Biochemist: The target is a 2Fe-2S ferredoxin-type domain-containing protein from Burkholderiales: MTDTPDPTDSAAYAVTLLPGQWRFLATGDDTLLAAAARAGVRIPSACRNGTCRTCMCRLAQGEVAYPGGRPGLTADEMEEGWILACVARPRADLRIDAPGASALEKTTPRPIITGPRR

The starting binder is a nanobody: EVQLVESGGGVVQPGGSLRLSCAASGFTISDYNMYWYRQAAGIERELIASIDKDGKILYVDSVKGRFTISRDNSENTMYLQMNSLRAEDTGLYYCAAFWYDYDNNIDYWGQGTLVTVSS

Computed backbone of the complex, before any changes:
Amino acid sequence: MTDTPDPTDSAAYAVTLLPGQWRFLATGDDTLLAAAARAGVRIPSACRNGTCRTCMCRLAQGEVAYPGGRPGLTADEMEEGWILACVARPRADLRIDAPGASALEKTTPRPIITGPRR
Amino acid sequence: EVQLVESGGGVVQPGGSLRLSCAASGFTISDYNMYWYRQAAGIERELIASIDKDGKILYVDSVKGRFTISRDNSENTMYLQMNSLRAEDTGLYYCAAFWYDYDNNIDYWGQGTLVTVSS
């Protein structure tokens, strides 16, 4: 049996992606990629298993872990704060230099028009 | 036009409770991600709770178990029930919606409501 307790009751950490100041909450069981997507933010990704480096960004503050094992980073890169967002999970509040982050799609509401439509 | 208006702040003793309201106009709150922040004097605003459009609720550790976010779609209002208040909960409490456009971020904030926890 390989069940892991569902940590949906776990406390969340605040994540800020810089320079764009994208802000969201993520639990320690969220990958940064998945938590960002839930908030409407795209972090570039390709393999999503930690072997390519498309989701590479730099941790300015905080701590991550890789419970699924081997990220595709050298030991020197990890010491310098480089992370792979597709497999990294937060262990503290994070500030991350992720200049490739962007909106997944427009999230602004359309104006509500109550009169006749054209 | 989008507006967020907080209310319900006040002075309470430690261990007390307050319920904050965030009344929204210009959009339907249940269709979007909504957030509570607080700001103590001299520090940056801190994100403390969120409710997403699918109803998923997250809290930071400092408030989890004491604060409860909810919403009432018929009133287009989000709430923050704050129990077991502590002195460190003192600050301005803001509701926020962050809307992302391909070209920019659009941040909507309320004006804030002051919560003071003191003996």

Where do they meet?

Structural biologist: The site spans the target's Gln21 to Ala26 strand, helical Arg38 and Ala39, and loops near both ends of its chain. Numbering is sequential along each chain, without an antibody scheme. Every structure and outcome here is computed rather than measured.

Biochemist: Is the Y35A/W99Y candidate predicted to bind more strongly than the start?

Structural biologist: No, it is predicted to bind far more weakly. The binder's Tyr35 in CDR1 grazes target Arg23 and Ala39, while its Trp99 in CDR3 brushes target Thr107 to Pro109. With both made smaller, no reliable pose emerges, and neither swap can be blamed alone.

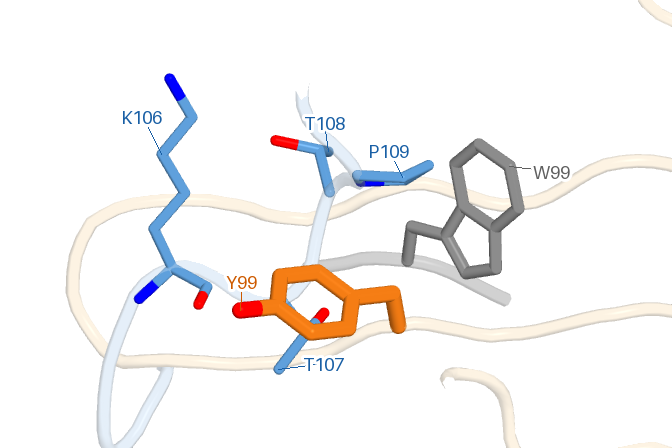
W99Y on the starting pose, with the old side chain gray, the new one orange, and target Lys106 to Pro109 blue. Only one of the repeated predictions is pictured each time, with dashes for its possible hydrogen bonds; the discussion ignores those that don't recur across predictions.

Biochemist: Could Y32W boost affinity over the parent, meaning the best design so far?

Structural biologist: No, it reduces predicted binding. CDR1's Tyr32 rests against target Pro109, and the tryptophan version cannot be placed with confidence. The larger ring may fit poorly there.

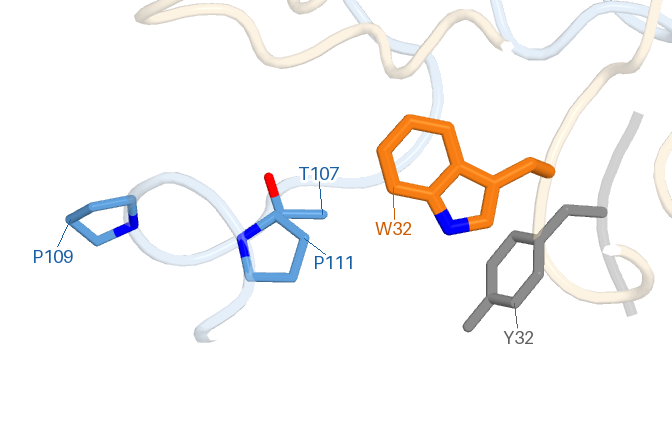
Y32W beside target Thr107, Pro109 and Pro111.

Biochemist: Any binding penalty from F27V/Y59P?

Structural biologist: Yes, a large predicted penalty, with no dependable pose. CDR1's Phe27 has no lasting target contact, but CDR2's Tyr59 forms a backbone-to-backbone hydrogen bond with target Ala12. Proline lacks an amide hydrogen and could disrupt that pairing, though losing Phe27 might also unsettle CDR1.

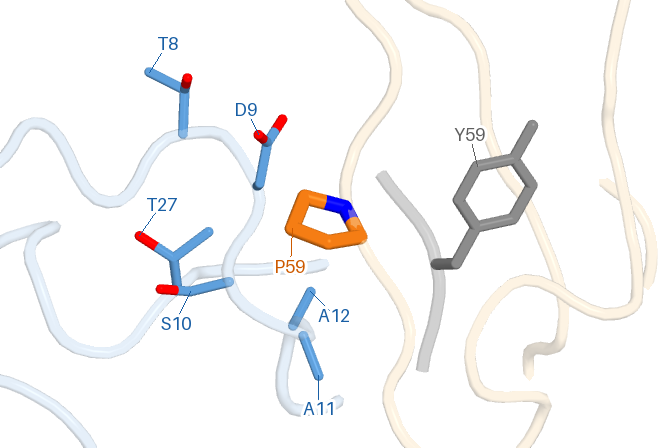
Y59P on the parent's pose, near target Thr8 to Ala12.

Biochemist: Is D52K expected to bind more strongly?

Structural biologist: No, far weaker binding is expected. CDR2's Asp52 sits just within reach of target Arg38, and the lysine version finds no convincing pose. Repulsion between positive charges is a plausible cause.

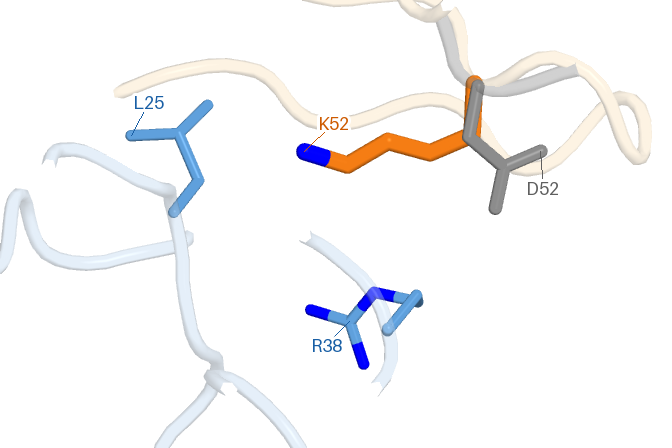
D52K on the parent's pose, with target Leu25 and Arg38.

Biochemist: Could F98Y boost binding?

Structural biologist: No, predicted binding stays level, so the parent stays. CDR3's Phe98 lies against target Arg23, whereas tyrosine only skims that residue and target Ala39. The added hydroxyl seems to offer nothing.

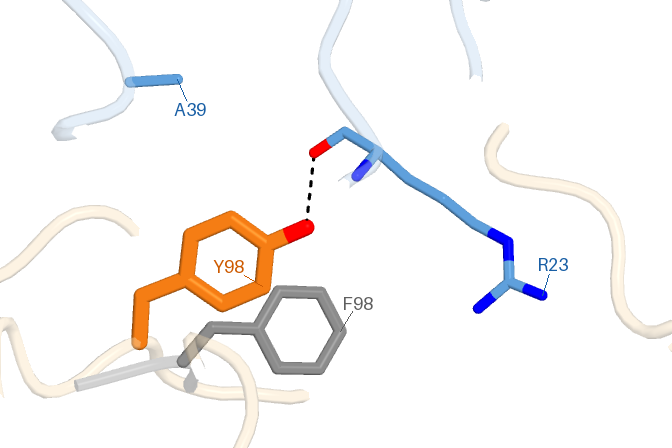
F98Y with target Arg23 and Ala39, the parent laid onto the new pose.

Biochemist: Does K53E carry a binding penalty?

Structural biologist: None; it's a predicted bonus, and this candidate becomes the parent. Lys53 in CDR2 has no steady partner, but glutamate forms a salt bridge with target Lys106 as the pose shifts. An acid probably suits this basic stretch of the target better.

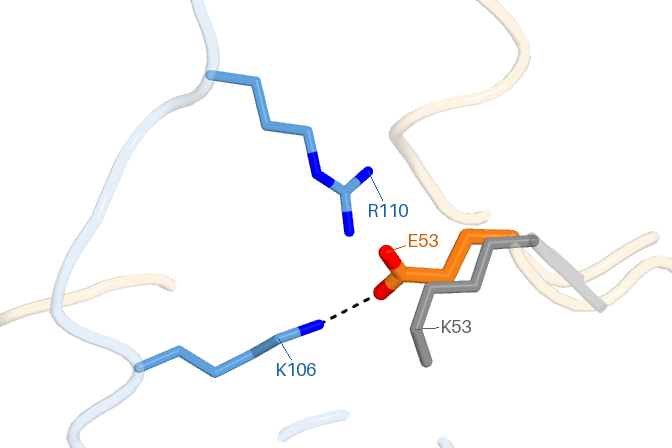
K53E with target Lys106 and Arg110.

Biochemist: Is W99R predicted to bind more strongly than this parent?

Structural biologist: No, it is predicted to bind more weakly. The binder's Trp99 has no consistent contact here, and arginine only grazes target Lys106 and Arg110, both positive. Binder Asn33 and Tyr100 gain contacts with target Ala39 and Ala103 respectively, but binder Asp107 loses its salt bridge to target Arg23, which may outweigh them.

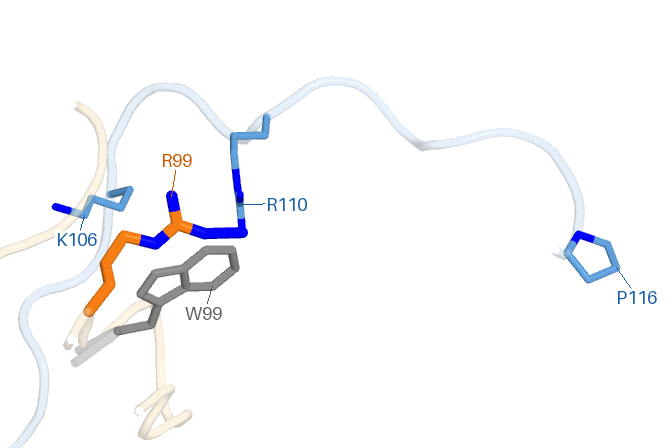
W99R with target Lys106, Arg110 and Pro116.

Biochemist: Could Y102W/D107K raise affinity?

Structural biologist: No, modelled binding falls sharply, leaving no trustworthy pose. In the parent's CDR3, Tyr102 leans on target Thr107 and Asp107 pairs with target Arg23. A lysine facing that arginine is the likelier culprit, but the swaps are not tested separately.

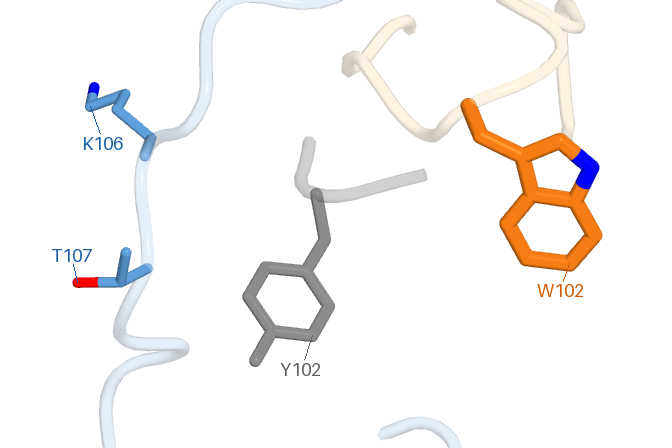
Y102W on the parent's pose, beside target Lys106 and Thr107.

Biochemist: Any cost to binding from K56R/I57T?

Structural biologist: None; a gain is predicted, and both CDR2 swaps carry forward. The binder's Lys56 lies against the like-charged target Arg38. Arginine stays near that charge but adds a salt bridge to target Asp30, while position 57 has no steady contact before or after.

The pose also shifts: binder Tyr32 hydrogen-bonds to the backbone of target Pro109, binder Trp99 meets target Pro111, and binder Asp101 pairs with target Arg110. The Asp30 bridge may well help, but the credit belongs to the pair.

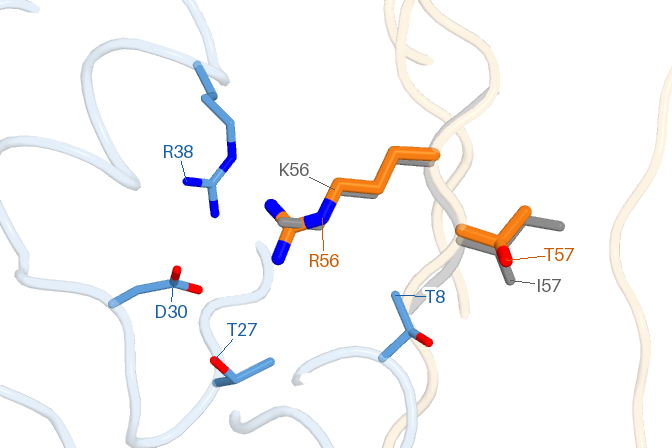
K56R/I57T with target Thr8, Thr27, Asp30 and Arg38.

Biochemist: Is the D101Y candidate predicted to bind more tightly?

Structural biologist: Yes, predicted binding is stronger, making it the new parent. CDR3's Asp101 gives up its salt bridge with target Arg110, and tyrosine packs against that arginine instead. A ring can offer arginine a broad surface at a lower desolvation cost than a carboxylate, which may explain the gain even though binder Asn105 stops packing against target Trp22.

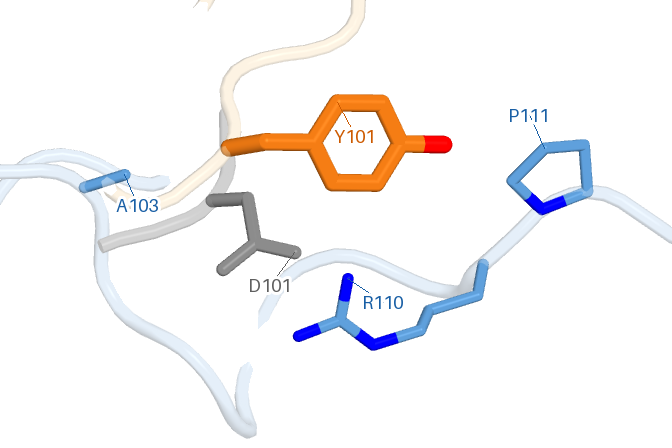
D101Y with target Ala103, Arg110 and Pro111.

Biochemist: Could R56H strengthen binding?

Structural biologist: No, it is expected to weaken it. The binder's Arg56 bridges to target Asp30, whereas histidine, shorter and mostly neutral, holds no steady contact. Binder Asn105 also trades its hydrogen bond to target Trp22 for packing. New contacts from binder Leu47 and Tyr100 apparently fail to compensate.

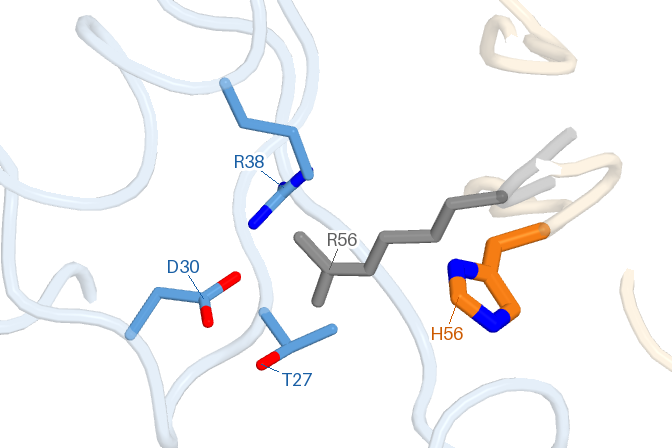
R56H with target Thr27, Asp30 and Arg38.

Biochemist: Is there a binding penalty for Y35E/W99F?

Structural biologist: Yes, a heavy one is predicted, and the pose becomes uncertain. Binder Tyr35 lightly touches target Arg23, Phe24 and Ala39, and binder Trp99 rests on target Pro111. Both candidates that replace Tyr35 fare badly, hinting at a supporting role for its ring, but both also change Trp99.

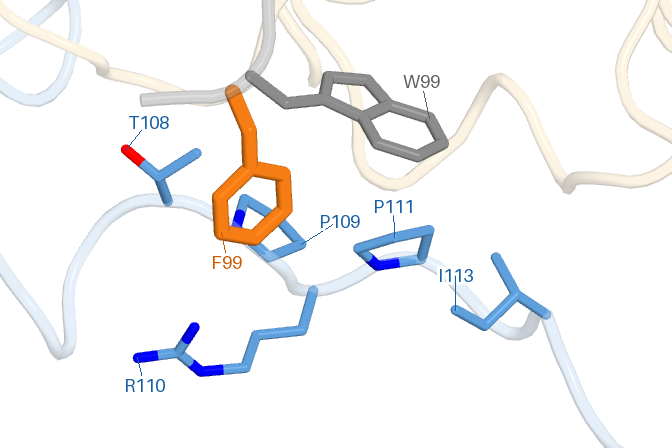
W99F on the parent's pose, with target Thr108 to Pro111 and Ile113.

Biochemist: Is D107E predicted to bind more strongly?

Structural biologist: No, it is predicted to bind much more weakly. Glutamate keeps the salt bridge that binder Asp107 makes with target Arg23, but the pose moves and binder Asn105 loses its hydrogen bond to target Trp22. The extra methylene may displace CDR3, although the contacts don't fully explain so large a drop.

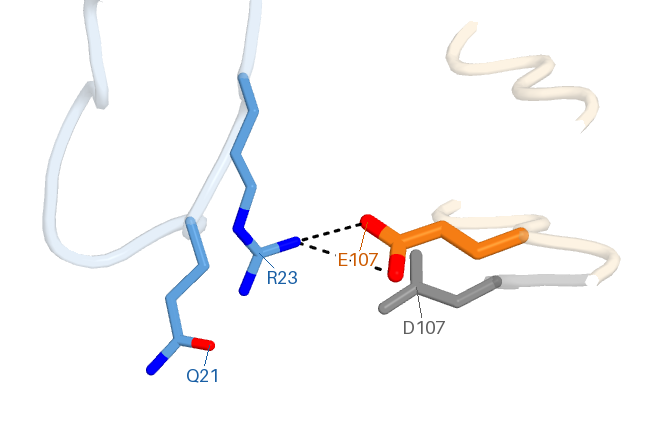
D107E with target Gln21 and Arg23.

Biochemist: Could Y101V boost affinity?

Structural biologist: No, computed binding declines. The binder's Tyr101 lies against target Arg110, while valine finds no regular partner. In the shifted pose, binder Leu47 meets target Arg23, but binder Phe98 leaves it, and binder Tyr100 loses both its hydrogen bond to that residue's backbone and its packing against target Val41. With aspartate also inferior, this position seems to favor a ring's reach and surface over charge or hydrophobicity alone.

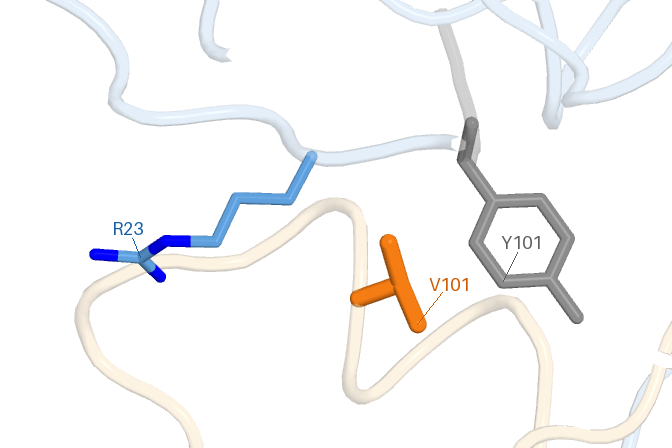
Y101V with target Arg23, the parent laid onto the new pose.

Biochemist: Any binding penalty from G26L/F98N?

Structural biologist: Yes, a predicted penalty. CDR1's Gly26 has no stable contact, and leucine only brushes target Pro111 to Ile113. Replacing binder Phe98 exchanges packing against target Arg23 for a hydrogen bond to the backbone of target Ala39.

The pose shifts, bringing binder Tyr37 and Leu47 against target Arg23, while binder Tyr100 loses its hold on target Trp22, Arg23 and Val41. Since tyrosine is tolerated at 98, losing the ring may be the trouble, but that swap isn't isolated.

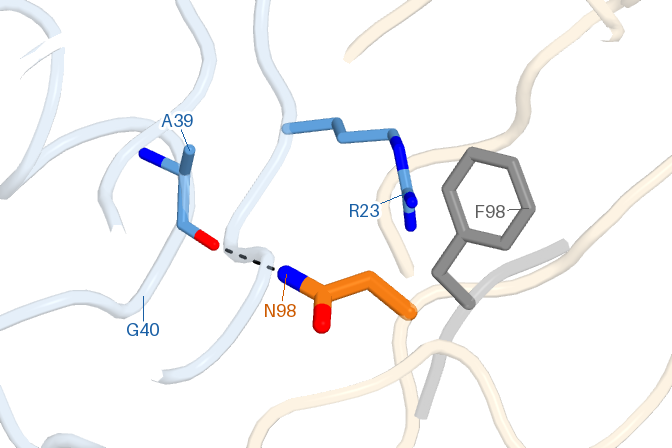
F98N with target Arg23, Ala39 and Gly40.

Biochemist: On the current parent, is W99R predicted to bind more strongly?

Structural biologist: No, predicted binding is comparable, and the parent is kept. Binder Trp99's packing against target Pro111 gives way to a salt bridge with target Glu105 in a shifted pose. That acidic partner may be why arginine breaks even here but loses on the earlier parent, where it meets only basic residues.

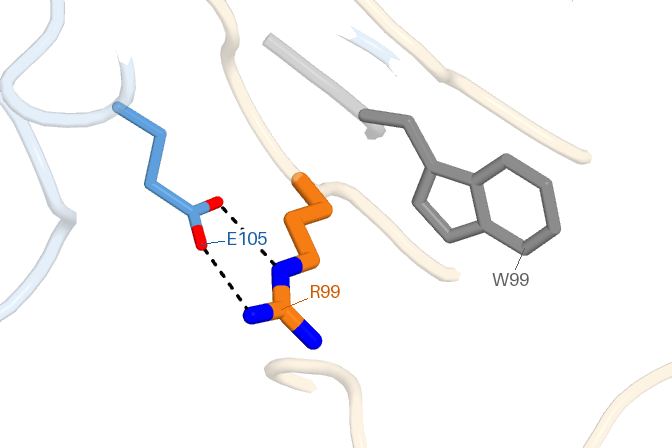
W99R with target Glu105, the parent laid onto the new pose.

Biochemist: Which candidate ranks best overall?

Structural biologist: The one carrying K53E/K56R/I57T/D101Y, predicted to bind far better than the start and with a confidently modelled interface: EVQLVESGGGVVQPGGSLRLSCAASGFTISDYNMYWYRQAAGIERELIASIDEDGRTLYVDSVKGRFTISRDNSENTMYLQMNSLRAEDTGLYYCAAFWYYYDNNIDYWGQGTLVTVSS

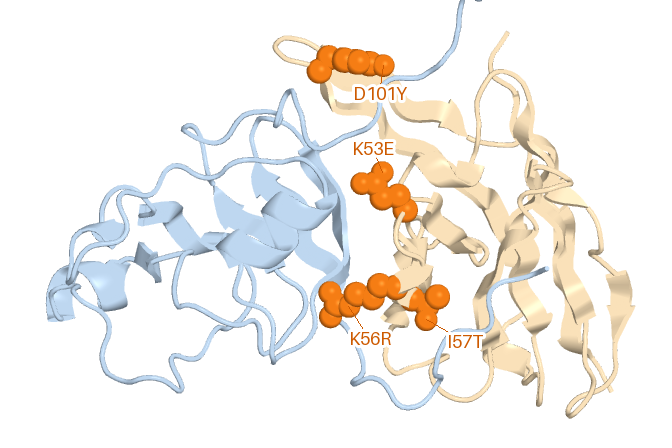
The final complex, target pale blue and binder pale orange, with the K53E/K56R/I57T/D101Y side chains as orange spheres.

Biochemist: So what does this target want from a binder?

Structural biologist: The predictions favor aromatic rings against its arginines, prolines and hydrophobic patches. Naming the binder residue first in each pair, Phe98 meets Arg23, Tyr101 meets Arg110, Tyr32 meets Pro109, and Tyr100 covers Trp22 and Val41. Trp99 meets Pro111, though arginine can stand in on the best design. The binder's Leu47 and Leu58, never varied, cover target Leu25, and its Tyr59 backbone pairs with target Ala12.

They also favor well-placed charges: short acids at binder 52 and 107, facing target Arg38 and Arg23, and arginine at binder 56, reaching target Asp30. Glutamate is preferred to lysine at binder 53, although its bridge to target Lys106 is absent from the final interface.

They argue against lysine at binder 52, a longer acid at 107, tryptophan at 32, histidine at 56 and valine at 101. Less certainly, because the swaps come in pairs, they also disfavor proline at 59, lysine at 107 and removing the rings at 35 or 98.